User: How does this starting nanobody sit on its target, a bacterial plasmid stabilization protein?

Target: MIQLVWTHTFARTARRFLKRTPHLRGEFEHTLRQLEEDPSHPKLRLHPLKGKLAGKHAVSLTYSHRIVLILALEDDQIILLDVGTHDQAYR

Nanobody: QVQLVESGGGLAKPGGSLRLSCVATGTISGEYIAGWYRQAPGKDRELVAEIPSRSVTKYADSVKGRFTISRDDAKNAVYLQMSDLKSEDTAVYYCNIYVYVFWGGEIYETDYWGQGTRVTVSS

Here is the predicted structure of the unmutated complex.
């Protein structure tokens, strides 16, 4: 099982995200559980990021929302960095 | 009630070293992220280092390779080893403990700050 490590930035942005979008709380919790169980699951659409975010990955939370993270799978860890819309996180 | 007690600040020469300590009094209930921040006169408070877990750390670019953050969860203590000090490191340094609980689709948080400890690096 993968350990999810919350950064300060992730905790704050996730709290703000869940307050603004309470209808996505279930999807958020399910996505985190899926990351713990199998980060390669096709529904997550795990993919590397480019440019300033090179070395990081994203998974889909919804069609328009992503979780940005770092894979440290050699240590059975995923470091959670941010959550938000594609335009806020990637551009 | 949790209170953070910082120590280890003071005067250093360029190239010198200092070790900051932060000890929480009371009981911390939940997961926590610890960090050190600093504020120079006329500037905003900025992150120096954070330690979300014993094995995961993040540093400001200006201190990478010179500073090391660590934590002792048994003592609820957070440390900052500062080496190769420079005049731009002069600031008040604040300990932060950010406690969070993710439960029922919600995030509950409590933010604790120390009073600050002054670090002066004289050229």
């Amino acid at each position: 099982m993968i350990q999810l490590v919350w950064t300060h930035t992730f905790a704050r942005t996730a709290r703000r995200f869940l307050k603004r979008t309470p209808h996505l709380r279930g999807e958020f919790e399910h996505t985190l559980r899926q990351l713990e169980e199998d980060p390669s699951h096709p529904k997550l659409r795990l993919h590397p990021l480019k440019g300033k975010l090179a070395g990081k990955h994203a998974v889909s939370l919804t069609y328009s929302h992503r979780i940005v993270l770092i894979l440290a799978l050699e240590d059975d860890q995923i470091i959670l960095l941010d959550v938000g819309t594609h335009d806020q996180a990637y551009r | 009630q949790v209170q953070l007690v910082e120590s280890g600040g003071g005067l250093a020469k360029p190239g010198g070293s200092l070790r900051l300590s932060c000890v929480a009094t009371g009981t911390i209930s939940g997961e926590y992220i610890a960090g050190w921040y600093r504020q120079a006169p006329g500037k905003d408070r900025e992150l120096v280092a954070e330690i979300p877990s014993r094995s995961v750390t993040k540093y400001a670019d200006s201190v990478k390779g010179r500073f090391t953050i660590s934590r002792d969860d048994a003592k609820n203590a957070v440390y900052l080893q500062m080496s190769d000090l420079k005049s731009e490191d002069t600031a008040v340094y604040y300990c932060n403990i950010y406690v969070y609980v993710f439960w029922g689709g919600e995030i509950y948080e409590t933010d604790y700050w120390g009073q600050g400890t002054r670090v002066t690096v004289s050229s």

Advisor: All structures and outcomes here are computed, and none has been confirmed by experiment. Numbering runs sequentially along each chain. The nanobody's CDR3 lies against target W6 and the helices carrying A11, R15, R25 and F28. CDR2 meets target strand residues V5, Q77 and I79, while CDR1 and the framework reach target H8.

User: Binder N96 grazes target H8, Y98 packs against target H8, A11 and R12, and E106 forms a salt bridge with target R25. Statement: N96->R, Y98->H and E106->L together would impair recognition. True?

Advisor: True, predicted recognition is badly impaired, and no reliable pose emerges. Arginine and histidine may suit the surface near target H8 and R12 poorly, but the three effects can't be separated.

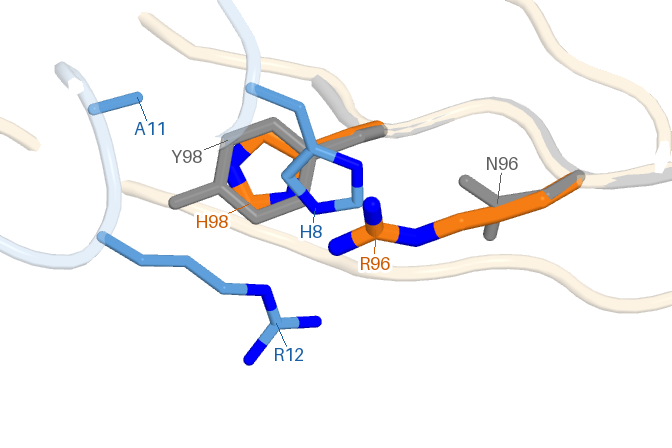
Y98->H and N96->R overlaid on the starting pose near target H8, A11 and R12, with old side chains gray, new ones orange and target residues blue. These views use one predicted model apiece and draw its polar contacts as dashes; a bond that most other predictions lack is treated as absent in the text.

User: Binder S55 hydrogen-bonds to target Q77, and Y100 rests on target W6. What are S55->R and Y100->R likely to do to binding?

Advisor: Likely diminish it greatly. The model finds no convincing placement. Arginine at 100 would bring positive charge near target R15, though the bulk at 55 could matter as much.

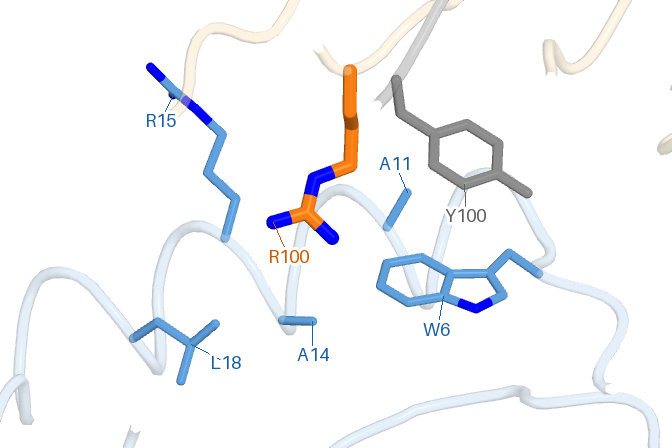
Y100->R overlaid on the starting pose near target W6, A11 and R15.

User: Binder G105 skims target L18, R25 and E29, and D111 skims target R12. Is a variant with G105->K and D111->A predicted to bind weaker than the current lead, or stronger?

Advisor: Much weaker, most likely, with no trustworthy pose. Such light contacts explain little, but glycine allows backbone angles that the loop may need.

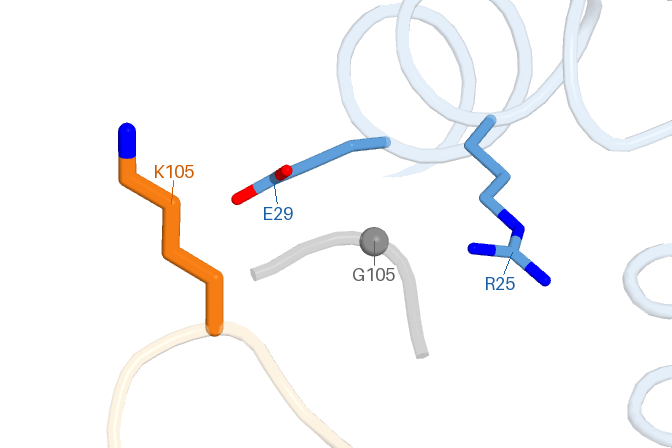
G105->K overlaid on the starting pose near target R25 and E29.

User: Binder V56 packs against target V5 and I79. Rate V56->I: helps, hurts, or neutral?

Advisor: Neutral, by prediction. Isoleucine keeps target I79 and gives up V5, which binder S53 picks up. This hydrophobic patch seems to accept either branched side chain. The starting design remains the current lead.

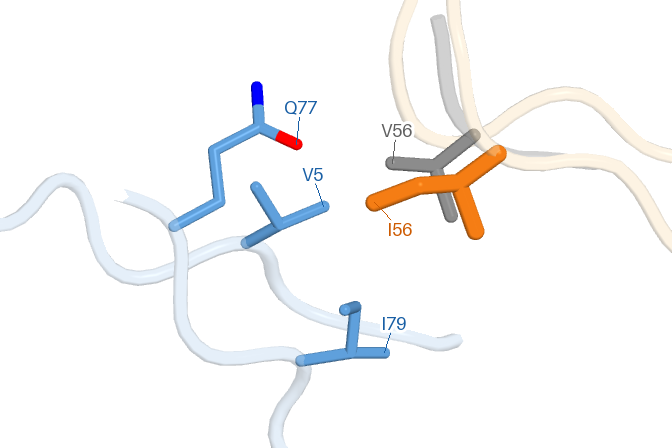
V56->I beside target V5, Q77 and I79.

User: Binder I107 nestles among target W6, A14, R15 and L18, while S55 bonds to target Q77 and Y100 touches W6. Can I order S55->A, Y100->F and I107->P together without worrying about losing binding?

Advisor: No, binding likely drops steeply, and the pose becomes uncertain. Two hydroxyls disappear, and proline constrains the CDR3 backbone. Any of these could be responsible.

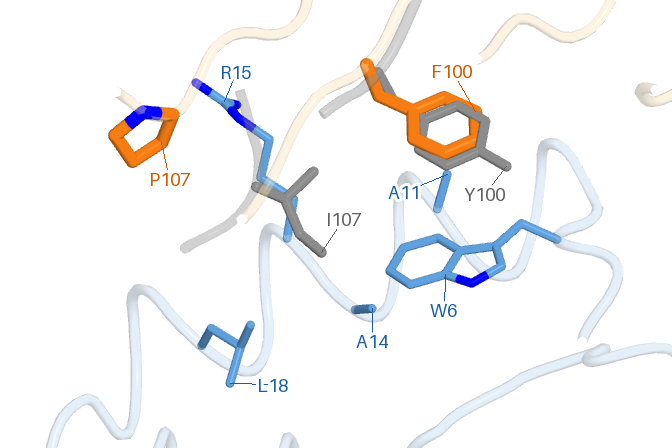
I107->P and Y100->F overlaid on the starting pose near target W6, A14 and R15.

User: Take those same positions and contacts. Statement: S55->H, Y100->I and I107->K would impair recognition. True?

Advisor: True, the predicted loss is large, with no dependable pose. One plausible cause is lysine's charge in a largely hydrophobic site beside target R15.

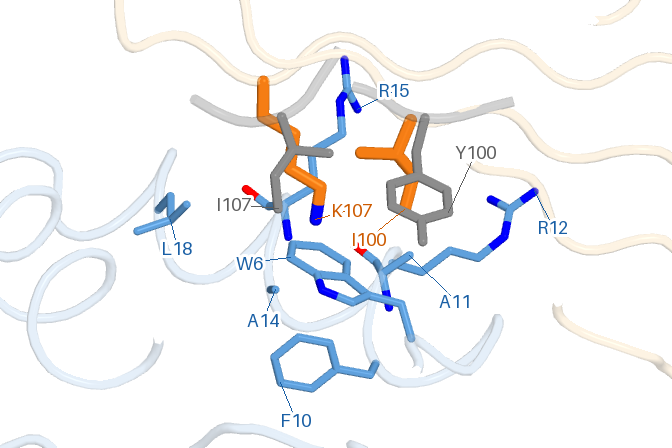
I107->K and Y100->I overlaid on the starting pose near target W6, R15 and L18.

User: Binder F102 packs against target W6, F28, E29 and L32, Y98 covers target H8, A11 and R12, and E106 pairs with target R25. What are Y98->F, F102->L and E106->R likely to do to binding?

Advisor: Likely enhance it, making this the current lead. F98 keeps target H8 and A11, L102 keeps target W6, F28 and E29, and binder G105 gains a backbone hydrogen bond to E29. R106 packs against target R25 despite their like charges, so the salt bridge appears dispensable. Leucine may fit its hydrophobic site better, but no substitution can be credited alone.

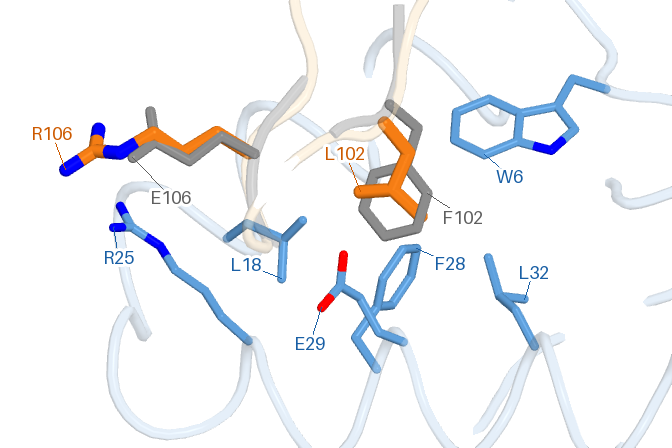
F102->L and E106->R among target W6, R25, F28 and E29.

User: Binder S55 bonds to target Q77, G105 to target E29, and R106 lies against target R25. Would a variant with S55->P, G105->Y and R106->K be expected to bind weaker than the current lead, or stronger?

Advisor: Much weaker, most likely. It fails to settle into a clear pose. Lysine preserves the charge, so I suspect the proline or the lost glycine, either of which could distort a loop.

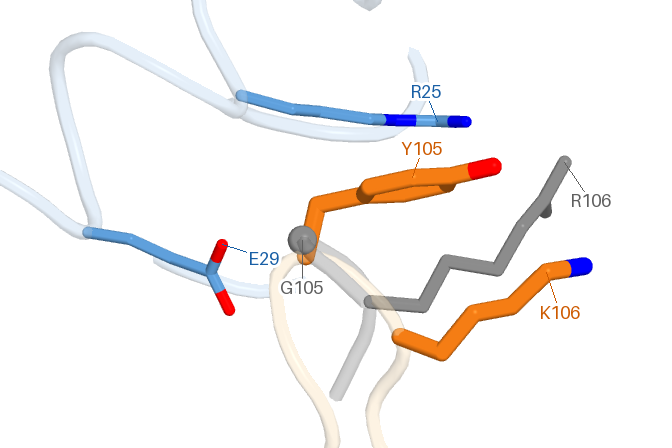
G105->Y and R106->K overlaid on the lead's pose near target R25 and E29.

User: Binder P52 brushes target V5, W6 and T7, and Y100 packs against W6. Rate P52->R with Y100->Q: helps, hurts, or neutral?

Advisor: Hurts badly in the prediction, leaving no credible pose. Arginine may crowd the target strand, while glutamine removes an aromatic partner for target W6.

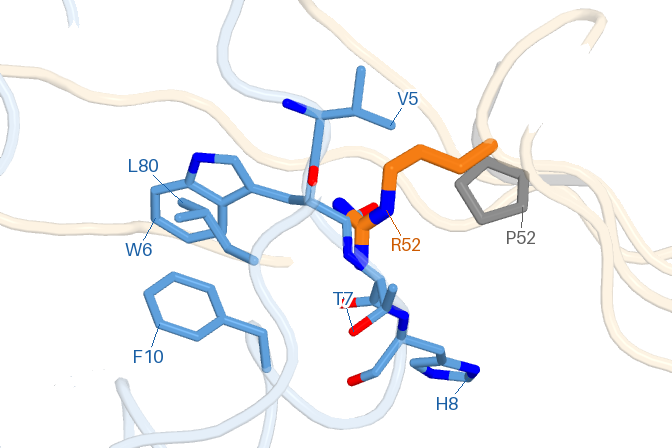
P52->R overlaid on the lead's pose near target V5, W6 and T7.

User: Binder I107 contacts target W6, A14, R15 and L18, with a backbone bond to R15, which binder E109 also touches. Can I order I107->V with E109->D without worrying about losing binding?

Advisor: No, binding likely drops sharply, and no firm pose is found. Both side chains shorten by just one carbon, so reach toward this target helix may matter for at least one.

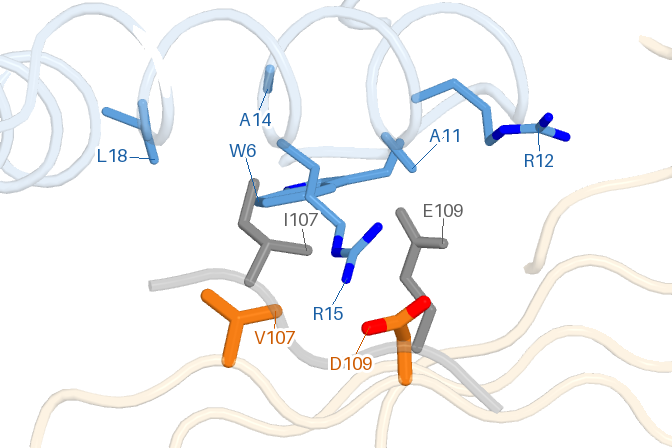
I107->V and E109->D overlaid on the lead's pose near target W6, R15 and L18.

User: Binder G104 only grazes target E29, and I107 sits as before. Statement: G104->Y with I107->V would impair recognition. True?

Advisor: Not true; predicted recognition stays steady, and the current lead stands. V107 keeps target W6, A14 and R15 but loses L18, and Y104 hardly engages. Valine seems tolerable, which points to E109->D in the previous variant, unless tyrosine compensates here.

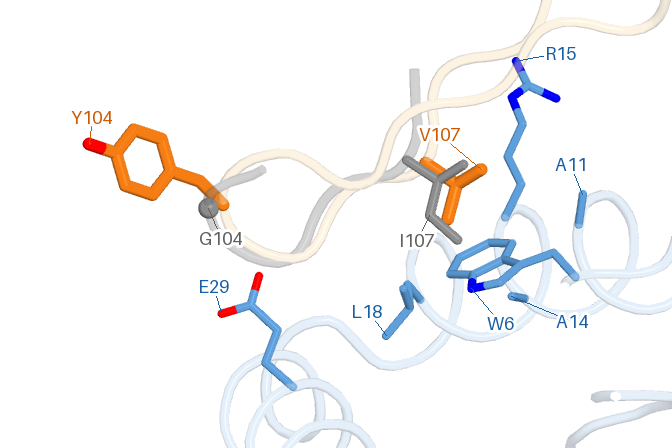
I107->V and G104->Y near target W6, A14, R15 and E29.

User: Binder V99 has no consistent target contact, and G104 skims target E29. What are V99->R and G104->N likely to do to binding?

Advisor: Likely enhance it, and both carry forward into the current lead. R99 still makes no lasting contact, and N104 only brushes target R25, but the pose shifts. Binder E31 and I33 now reach target V5, P52 meets target I79, and S55 leaves target Q77. The effect is probably indirect, perhaps through loop shape.

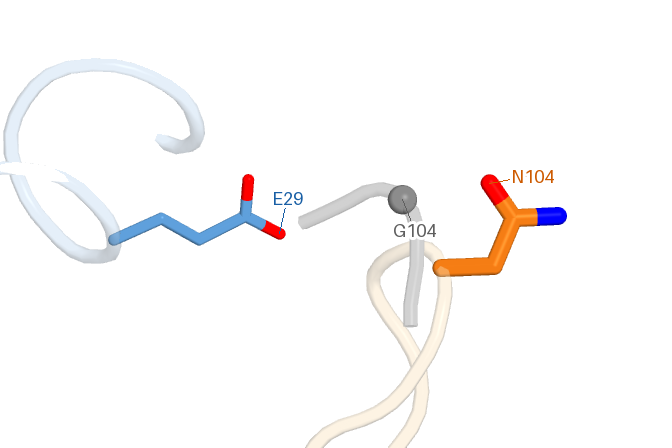
G104->N near target E29.

User: Binder S55 now hydrogen-bonds to target E74 and D75. Is the S55->M variant predicted to bind weaker than the current lead, or stronger?

Advisor: Much weaker, most likely. Methionine merely skims target A72 and D75, and binder P52 and V56 lose packing against target I79 and I70, respectively. This substitution comes alone, so it is good evidence that the acidic target loop favors a small hydrogen-bond donor.

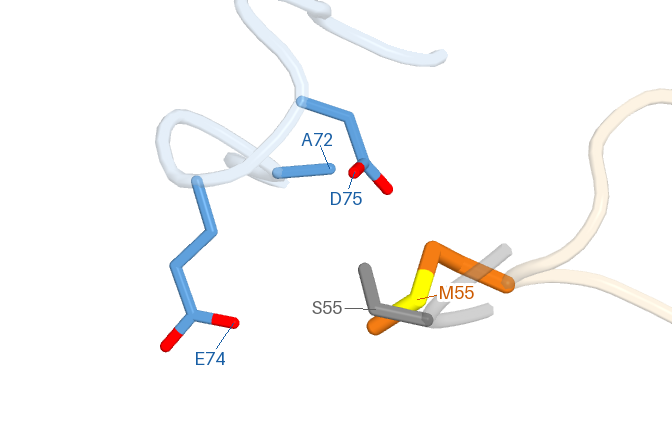
S55->M beside target A72, E74 and D75.

User: Binder I33 packs against target V5 and T7, R54 forms a salt bridge with target D75, and F98 rests on target H8. Rate I33->L, R54->A and F98->L together: helps, hurts, or neutral?

Advisor: Hurts substantially, as modelled. The pose moves: L33 trades target V5 for H8, A54 loses contact, and L98 touches only lightly. Binder S55 also loses its bond to target E74. A weaker hold on the acidic loop may contribute, as may the missing ring.

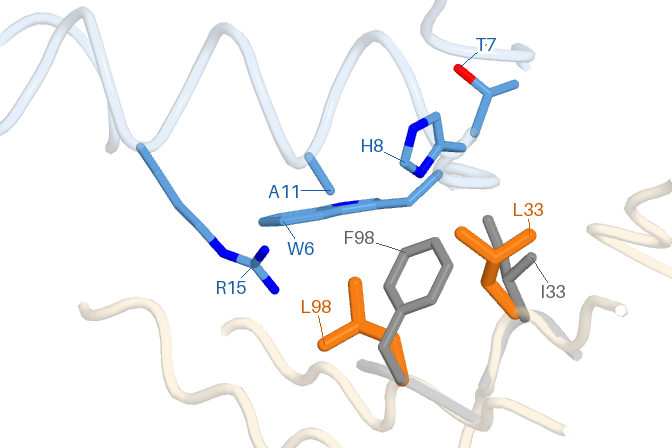
I33->L and F98->L near target T7, H8 and A11, with the old binder overlaid on the new pose.

User: Binder F98 lies on target H8, and the G105 backbone bonds to target E29. Can I order F98->G with G105->L without worrying about losing binding?

Advisor: No, binding likely drops. G98 scarcely reaches target H8, while L105 packs against target R25 and E29 without the backbone bond. Binder S55 again loses target E74. The new packing apparently can't offset these losses.

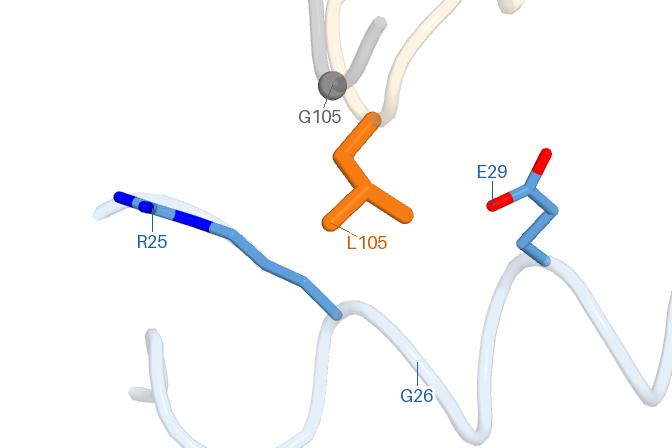
G105->L beside target R25, G26 and E29.

User: Binder G30, in CDR1, makes no stable target contact. Statement: G30->S would impair recognition. True?

Advisor: Not true; recognition is predicted to improve, and this becomes the current lead. S30 hydrogen-bonds to target Q3 and, through its backbone, to target Q77. Binder E31 exchanges packing on target V5 for a backbone bond to Q3. A small hydroxyl seems well suited to these polar strand residues.

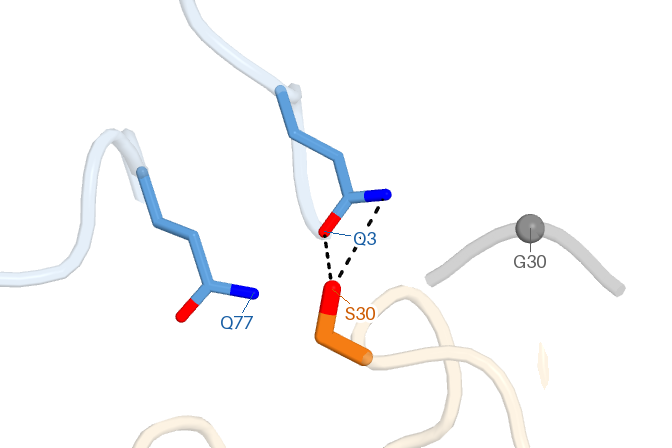
G30->S near target Q3 and Q77, with the old binder overlaid on the new pose.

User: Binder P52 packs against target I79. What's P52->G likely to do to binding?

Advisor: Likely diminish it severely, with no well-defined pose left. Proline probably supplies both a compact hydrophobic contact and stiffness in CDR2, and glycine offers neither.

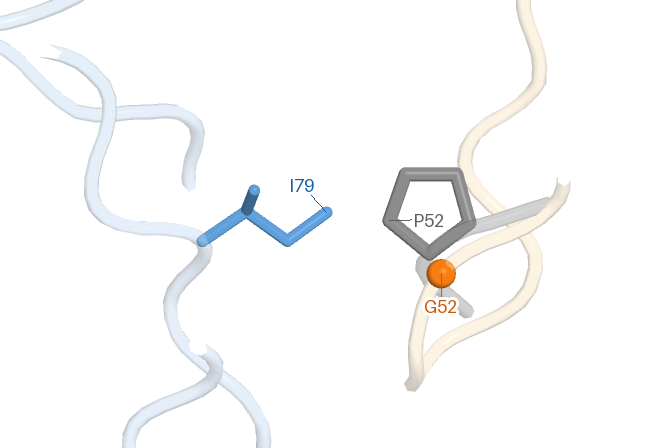
P52->G overlaid on the lead's pose near target I79.

User: Binder E31 packs against and bonds to target Q3. Y100 covers target W6, T7, H8 and A11, hydrogen-bonding to H8. Would a variant with E31->L and Y100->S be expected to bind weaker than the current lead, or stronger?

Advisor: Much weaker, most likely. S100 keeps only target W6, L31 touches target Q3 without the backbone bond, and binder S30 loses both its hydrogen bonds. Serine seems too small to replace the ring, though the CDR1 disruption may share the blame.

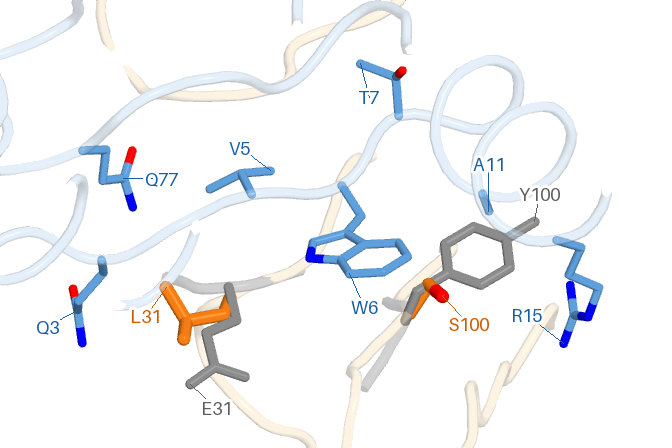
Y100->S and E31->L near target Q3, W6, T7 and A11.

User: Binder S30 bonds to target Q3 and Q77, F98 rests on target H8, and I107 packs against target W6, A14 and R15. Rate S30->N, F98->N and I107->T together: helps, hurts, or neutral?

Advisor: Hurts greatly, by prediction, and no reliable pose remains. Two hydrophobic contacts turn polar, and asparagine may not reproduce serine's bonds.

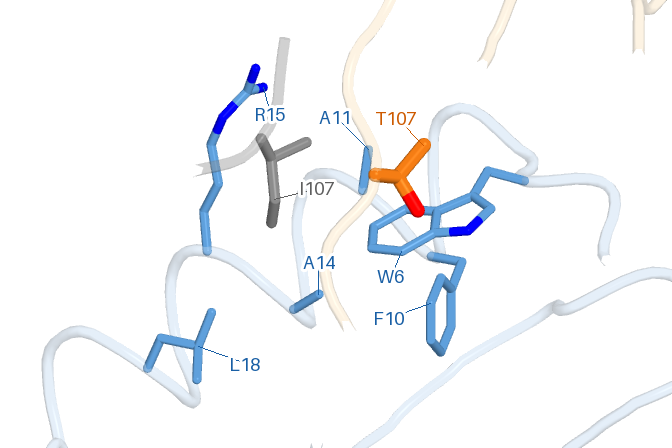
I107->T overlaid on the lead's pose near target W6, A14 and R15.

User: Which design is best overall, and what does this target want?

Advisor: The best carries G30->S, Y98->F, V99->R, F102->L, G104->N and E106->R. It is predicted to bind far better than the start, with a confidently modelled interface.

Its sequence is: QVQLVESGGGLAKPGGSLRLSCVATGTISSEYIAGWYRQAPGKDRELVAEIPSRSVTKYADSVKGRFTISRDDAKNAVYLQMSDLKSEDTAVYYCNIFRYVLWNGRIYETDYWGQGTRVTVSS

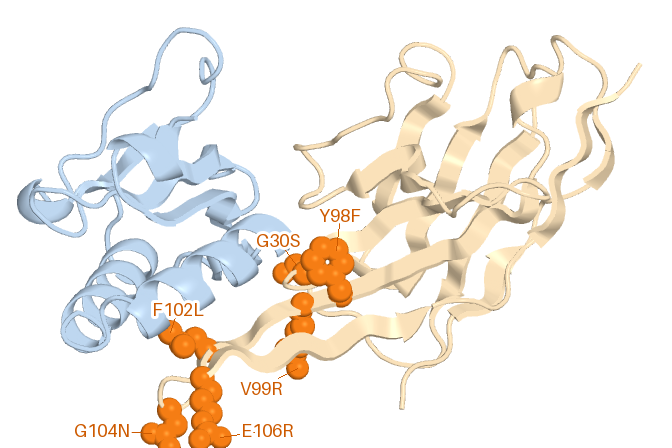
The final complex, with the target pale blue, the binder pale orange and side chains that differ from the start as orange spheres.

The predictions favor a hydrophobic CDR3 surface around target W6: tyrosine at binder 100, leucine at 102, and isoleucine or possibly valine at 107, with an aromatic ring at 98 against target H8. Along the target strands, they favor compact nonpolar side chains, with binder I33 on target V5, P52 on target I79, and valine or isoleucine at 56. At the edges they favor small hydroxyls: binder S30 for target Q3 and Q77, and S53 and S55 for the acidic loop at target E74 and D75.

The clearest things to avoid, each seen in isolation, are methionine at binder 55 and glycine at 52. Replacing binder Y100 or G105, putting a polar residue at 107, removing the ring at 98 and shortening E109 also accompany predicted losses, though always alongside other substitutions.